A largely apolar helical surface, edged with amides and charged groups, asks a binder to cover exposed hydrocarbon while accommodating its polar neighbours. Here that surface belongs to a Crp/Fnr family transcriptional regulator from Acidobacteriota, and the partner is a 65-residue minibinder with two helices. All structures, and the effect of every substitution, are computed rather than measured.

Target sequence: MSTNQAARPPTANRILNALTRAEYEHLSSYLEPVNLSVGEVLCRADQTLRHVFFPTRGTVSVVSVFADGGTVEVGMVGNEGMFGVCAFLGSITSPLEAIVQLRGDGLRMHAEVLKKEFKKGGHLQDLLLRYTQAFLLQVAQTAACNRAHPITGRLARWLLMCQDRAHSTELELTHEAITLMLGTRRAGVTVSAGQLQDKGVISYRRGQISIIDRAGLEAMSCACYPLMKKEFDRLVGSHGYAR

Starting binder, the initial running best: GRRDEEDRIIEQMFRLVKEFQKLFARYRDSARDPEKRRRALEELQELAREVHEALRRVARSMRRR

Predicted structure:
């Protein structure tokens, strides 16, 4: 295991990469490396938000938690973004829970530190608000997609979003995880994954999805995927965040 | 019905996101006016909270299907 900075994953967090030199020099001492283990709860709904998280590998599922303990995914965060925007939007509690969906790594910072730096205004404030706008659009579009589009197209979209953030064609995903993320029944996931596999675009086994044909998967996705990607690139720019 | 309710809440979410976009433009245009910028930020904070609440209602309805 390597700990030097040059050996860290090549997919650094894009928000942190977009900081000015002065901002990064100031904030770097507050950033703590963390592992992102599948199933780990980074923040419970309606509890104090102690840290914000900047993934570098893997994904964090942002979920709504109900009184009966059930969850539905409302957003996805990988190295393009962060979890914890409520820290600088006027709340010390998160209305949503953050759970690691795909294993990886990231950096965390005390929420109060980011809130204090956000209040200074300037480039950091603008950058974080641009990400917030993109994230809220992802959330709204995901809800609309889940309401209006067939399960197979939604699964294709979701897998593409996972691949984009995990930077891998190999995704450690179970039927249960997919069921929870898409807000549908397990039988529907099984049929839809089978349809994608029959087309040769994925290979689906217990606990594992391999993306075989990315272009084919895009062709089977609902139109929401390119719309969300286009809007994200428009709001946060492709050159600073695209790497 | 439940499907109609979900549709109304989703439409509300998109309206709130559009309002966020408009306020964000005002926030950017207010770079040299700290008081206008502060007020725009407070409104953005409220809109984000409203989006999250609407999302919670839709997600709950979808889960019970």
């Amino acid at each position: 295991m390597s700990t030097n900075q040059a050996a860290r994953p090549p997919t650094a967090n894009r928000i942190l990469n977009a900081l000015t030199r002065a901002e990064y020099e100031h904030l770097s001492s507050y950033l703590e490396p963390v592992n992102l283990s599948v199933g780990e709860v980074l923040c419970r709904a309606d509890q104090t938000l102690r840290h914000v998280f900047f993934p570098t590998r893997g994904t964090v599922s942002v979920v709504s938690v109900f009184a009966d303990g059930g969850t539905v995914e409302v957003g996805m965060v990988g190295n393009e973004g962060m979890f914890g925007v409520c820290a600088f939007l006027g709340s010390i509690t998160s209305p949503l829970e953050a759970i690691v969906q795909l294993r990886g790594d990231g950096l965390r910072m005390h929420a109060e530190v980011l809130k204090k730096e956000f209040k200074k205004g300037g480039h950091l404030q603008d950058l974080l608000l641009r990400y917030t706008q993109a994230f809220l659009l992802q959330v709204a579009q995901t809800a609309a997609c889940n309401r209006a589009h067939p399960i197979t197209g939604r699964l294709a979209r979701w897998l593409l979003m996972c691949q984009d953030r995990a930077h891998s064609t190999e995704l450690e995903l179970t039927h249960e995880a997919i069921t929870l993320m898409l807000g549908t029944r397990r039988a529907g996931v099984t049929v839809s994954a089978g349809q994608l596999q029959d087309k040769g675009v994925i290979s689906y086994r217990r606990g594992q999805i391999s993306i075989i044909d990315r272009a084919g998967l895009e062709a089977m996705s609902c139109a929401c995927y390119p719309l969300m990607k286009k809007e994200f690139d428009r709001l946060v720019g492709s050159h600073g965040y695209a790497r | 019905g439940r499907r109609d309710e979900e549709d109304r809440i989703i439409e509300q979410m998109f309206r709130l996101v559009k309002e966020f976009q408009k306020l964000f433009a005002r926030y950017r245009d207010s770079a040299r006016d700290p008081e206008k910028r502060r007020r725009a930020l407070e409104e953005l904070q409220e809109l984000a909270r409203e989006v999250h609440e609407a999302l919670r209602r839709v997600a709950r309805s979808m889960r019970r299907r």

## Design 1

The predicted effect of p.Phe14Met + p.Gln21Asn + p.Phe24Ile + p.Arg65Tyr is greatly reduced binding. Binder Phe14 covers target Ala140, Gln141 and Ala144, whereas methionine reaches only Ala140. Ile24 trades target Arg130 for Gln133, to which Asn21 hydrogen-bonds, and Tyr65 hardly engages. Lost aromatic surface is a plausible cause, though no substitution is isolated.

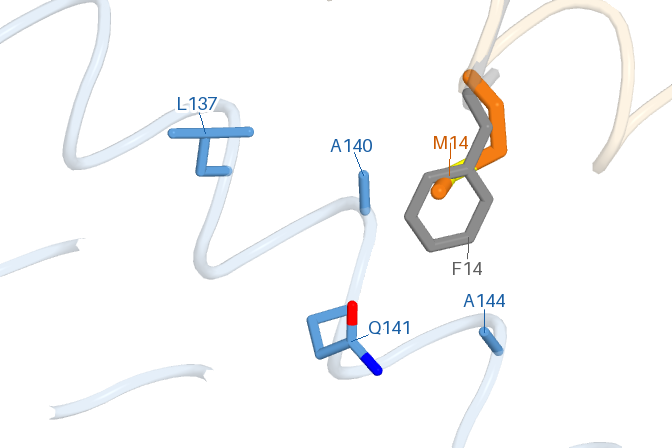
The p.Phe14Met substitution, old side chain gray and new orange, with target Leu137, Ala140, Gln141 and Ala144 in blue. These views use one predicted model apiece and draw its polar contacts as dashes; a bond that most other predictions lack is treated as absent in the text.

## Design 2

Modelled with the target, p.Arg3Trp + p.Phe14Trp + p.Val17Lys + p.Phe20Met is seemingly a far weaker binder. It cannot be placed reliably, so its contacts are unknown. One suspect is the charge replacing binder Val17, which lies against target Leu136 and Leu137.

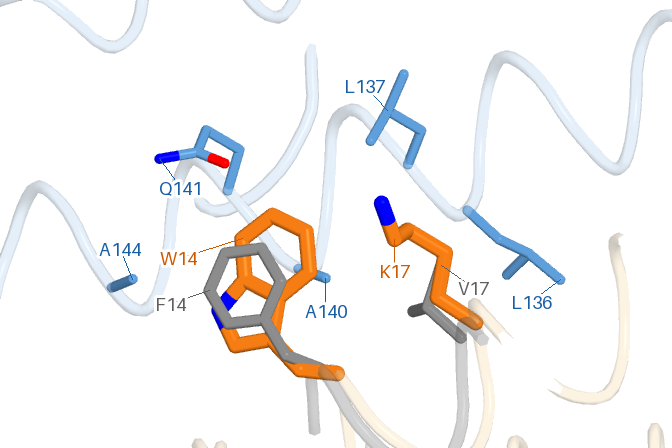
The p.Phe14Trp + p.Val17Lys sites, with target Leu136, Leu137, Ala140, Gln141 and Ala144.

## Design 3

The binder bearing p.Phe20Tyr is predicted to hold the target better than the running best. The ring still rests on target Thr132, Gln133 and Leu136, and the new hydroxyl hydrogen-bonds to the backbone of Leu129. Adding a polar anchor without sacrificing packing probably explains the gain. Tyr20 is carried forward.

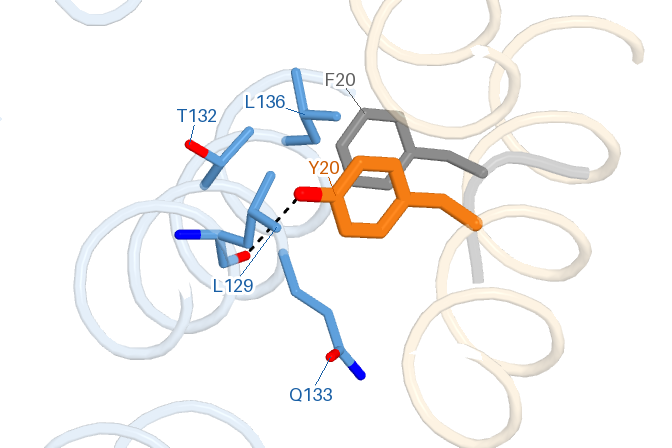
The p.Phe20Tyr substitution, with target Leu129, Thr132, Gln133 and Leu136.

## Design 4

With p.Tyr27Glu + p.Arg28Lys + p.Leu44Gln + p.Arg49Val, computed binding appears greatly diminished. Binder Tyr27, which lies on target Gln125 and Leu129, gives way to a carboxylate near target Asp126, and Lys28 drops the salt bridge to that aspartate. Gln44 finds no lasting partner, Val49 meets target Leu89, and the binder shifts. Repulsion and lost ring packing may both contribute.

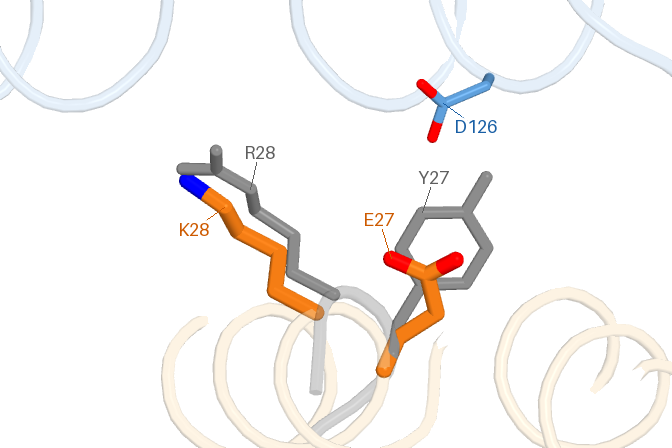
The p.Tyr27Glu + p.Arg28Lys sites near target Asp126, with the old binder overlaid on the new pose.

## Design 5

Assessed for binding, p.Arg63Lys is expected to roughly match the running best. Both side chains merely graze target Phe66, so little seems at stake. Arginine stays.

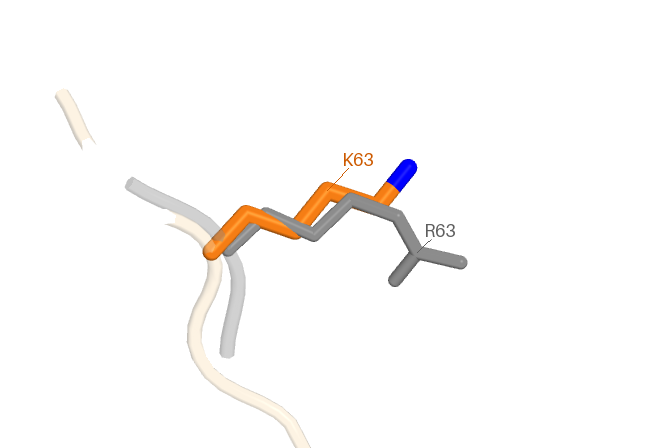
The p.Arg63Lys substitution, with no target residue close enough to draw.

## Design 6

When it comes to p.Tyr20Leu, predicted binding gets much worse. Leucine loses the hydrogen bond to target Leu129 and only brushes Gln133 and Leu136. Since phenylalanine also packs here, the site apparently needs a ring's reach, with the hydroxyl as a bonus.

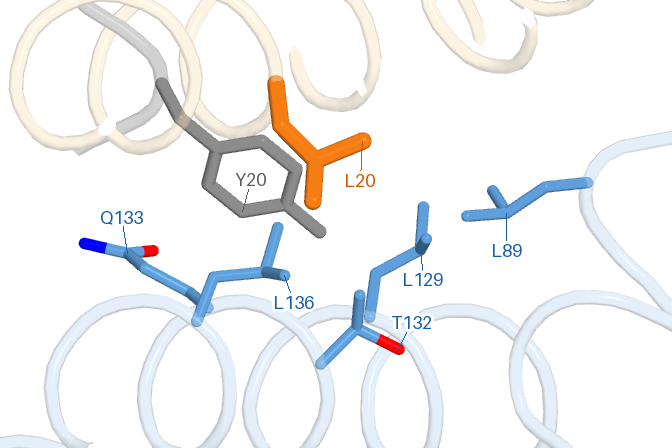
The p.Tyr20Leu substitution, with target Leu89, Leu129, Thr132, Gln133 and Leu136.

## Design 7

The prediction for p.Arg65Trp is essentially unchanged binding. Unlike the binder's terminal arginine, tryptophan settles against target Asn146 and Arg147. The contacts do not explain why this earns nothing, and it is not kept.

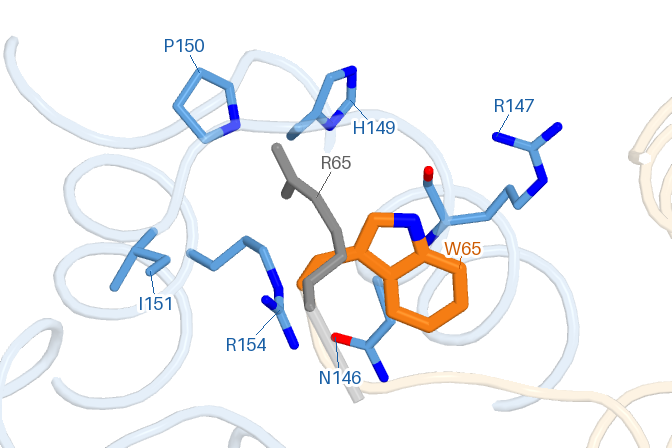
The p.Arg65Trp substitution, with target residues including Asn146, Arg147 and Arg154.

## Design 8

In the modelled complex, p.His52Phe is seemingly a stronger binder. Histidine touches only target Pro95, while phenylalanine also reaches Val85, Phe135 and Leu136. This apolar pocket probably suits a hydrocarbon ring better than an imidazole, whose nitrogens are costly to remove from water. Phe52 joins the running best.

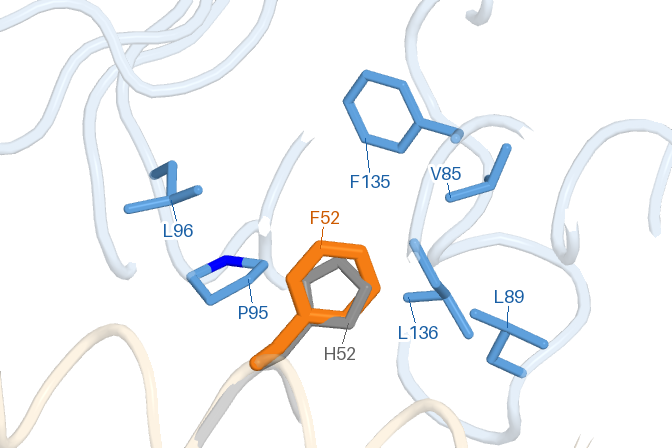
The p.His52Phe substitution, with target residues including Val85, Pro95, Phe135 and Leu136.

## Design 9

The binder bearing p.Met13Leu + p.Leu55Asn + p.Arg63Phe + p.Arg64Gly is expected to stick better than the running best. Phe63 lies against target Phe66, Val72, Asn146 and Gly183, where arginine has no stable hold. The others shed target contacts: Leu13 loses Val139 and Ala143, Asn55 loses Leu96, and Gly64 scarcely reaches Phe66. The new ring may outweigh these losses, but credit belongs to the set, and all four are carried forward.

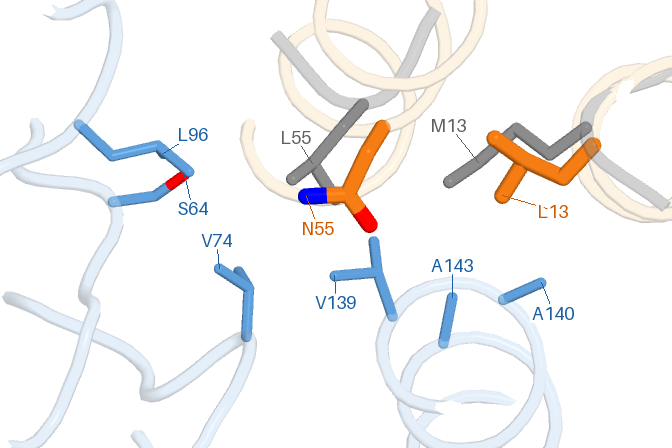
The p.Met13Leu + p.Leu55Asn sites, with target residues including Val74, Leu96, Val139 and Ala140.

## Design 10

In the presence of p.Arg3Glu, modelled binding appears unaffected. A salt bridge replaces the like-charge pairing with target Arg147, but binder Glu6 and Asp7 already engage that residue, perhaps making another acid redundant. Arg3 stays.

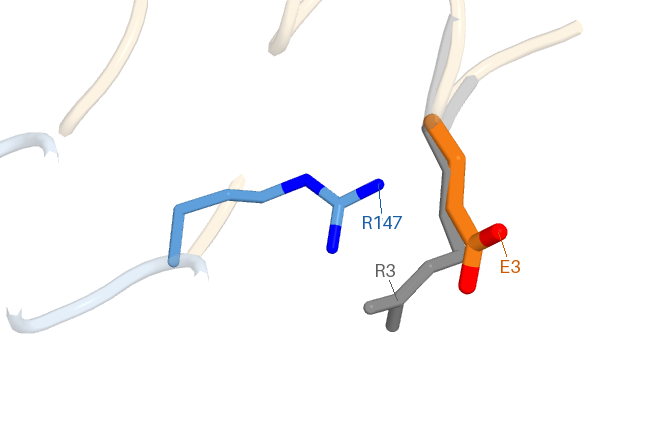
The p.Arg3Glu substitution beside target Arg147.

## Design 11

On assessment, p.Arg3Glu + p.Ile10Val + p.Gln21Arg + p.Tyr27Phe is predicted to bind about as strongly as the running best, which stands. Glu3 pairs with target Arg147, Val10 withdraws from it, and Arg21 approaches the like charge of target Arg234. Phe27 keeps its packing on target Gln125 and Leu129 without the hydrogen bond, so this hydroxyl may be dispensable, unless effects cancel.

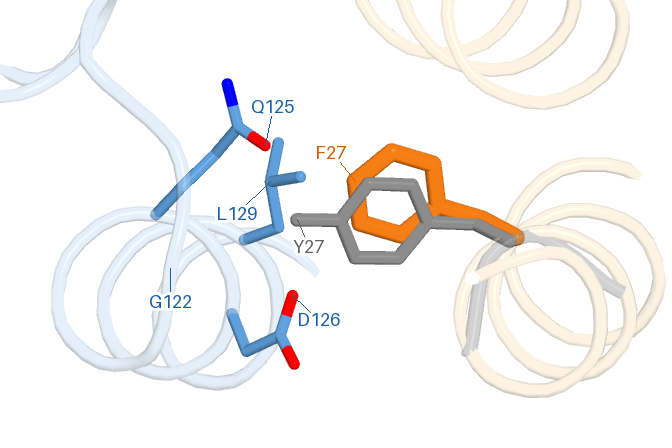
The p.Tyr27Phe substitution, with target Gly122, Gln125, Asp126 and Leu129.

## Design 12

As for p.Arg28Glu, computed binding stays about where it was. The salt bridge switches from target Asp126 to Arg130, while binder Arg37 takes up the aspartate. With both charges available, this edge apparently accepts either sign. Arg28 stays.

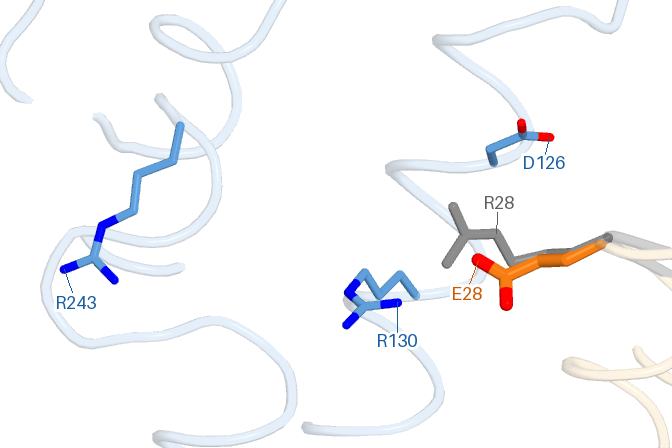
The p.Arg28Glu substitution, with target Asp126, Arg130 and Arg243.

## Design 13

For p.Arg56Met, the prediction is no appreciable change in binding. A salt bridge to target Asp46 is exchanged for packing on target Pro95 and Leu96, and binder Phe52 leaves that proline. The trade seems even, and arginine is retained.

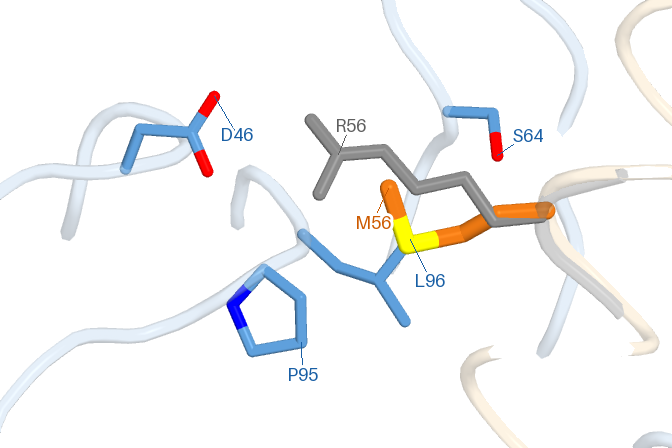
The p.Arg56Met substitution, with target Asp46, Ser64, Pro95 and Leu96.

## Design 14

Modelled in complex, p.Arg3Glu + p.Phe24Leu + p.Tyr27Trp + p.Gln45Leu seems no different as a binder. Leu24 and Trp27 both still cover target Leu129, and Glu3 again pairs with target Arg147. Leu45 exchanges a backbone hydrogen bond with target Phe88 for contact with Phe118. Preserved apolar coverage may explain the tie, and the set is not kept.

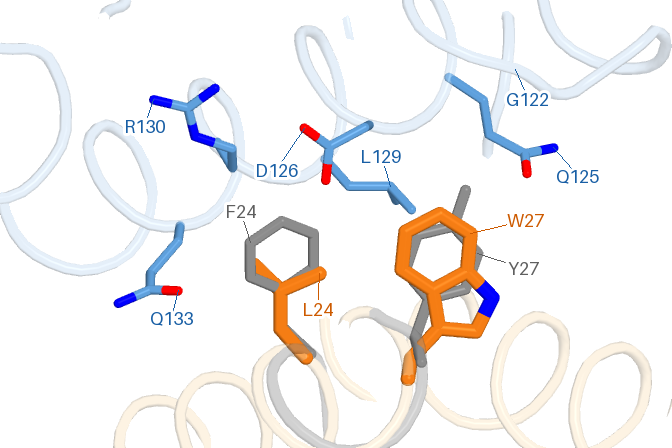
The p.Phe24Leu + p.Tyr27Trp sites, with target residues including Gln125, Leu129, Arg130 and Gln133.

## Design 15

The binder bearing p.Gln21Ser is predicted to hold about as well as the running best. Serine replaces packing on target Gln133 with a hydrogen bond to it, apparently of similar worth. Gln21 stays.

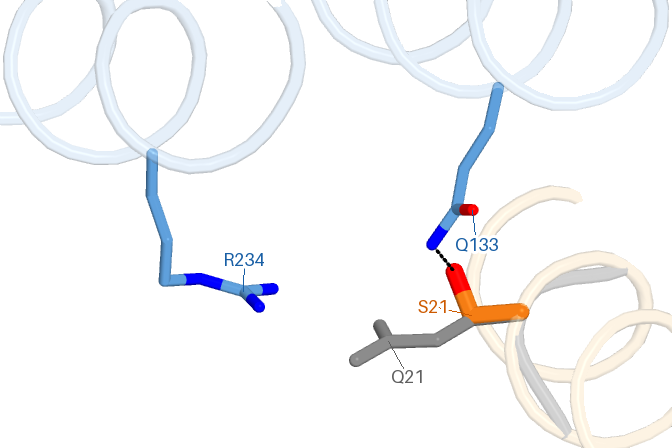
The p.Gln21Ser substitution, with target Gln133 and Arg234.

## What the site favours

The overall best is design 9, which carries p.Met13Leu + p.Phe20Tyr + p.His52Phe + p.Leu55Asn + p.Arg63Phe + p.Arg64Gly and is predicted to bind far better than the start.

Final sequence: GRRDEEDRIIEQLFRLVKEYQKLFARYRDSARDPEKRRRALEELQELAREVFEANRRVARSMFGR

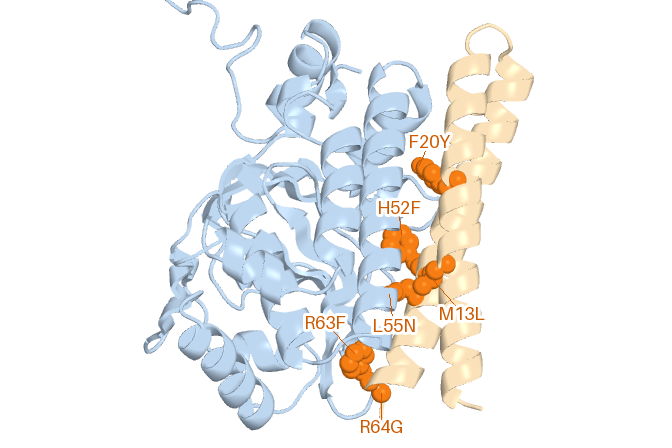
The final complex, target pale blue and binder pale orange, with side chains that differ from the start as orange spheres.

The predictions most clearly favour two binder rings: Tyr20, which packs while bonding to the backbone of target Leu129, and Phe52, in the pocket of target Val85, Pro95, Phe135 and Leu136. Less directly, grouped substitutions support Phe14 over target Ala140 and Ala144, an apolar residue at 17, a ring at 27, and Phe63 against target Phe66 and Val72. Binder Glu6 and Asp7 supply the acids for target Arg147.

Swapping salt bridges at binder positions 3 and 28, or giving one up at 56, brings no predicted gain. The predictions argue against replacing the ring at 20 with leucine and, more tentatively, against burying a charge at 17 or placing an acid at 27 beside target Asp126.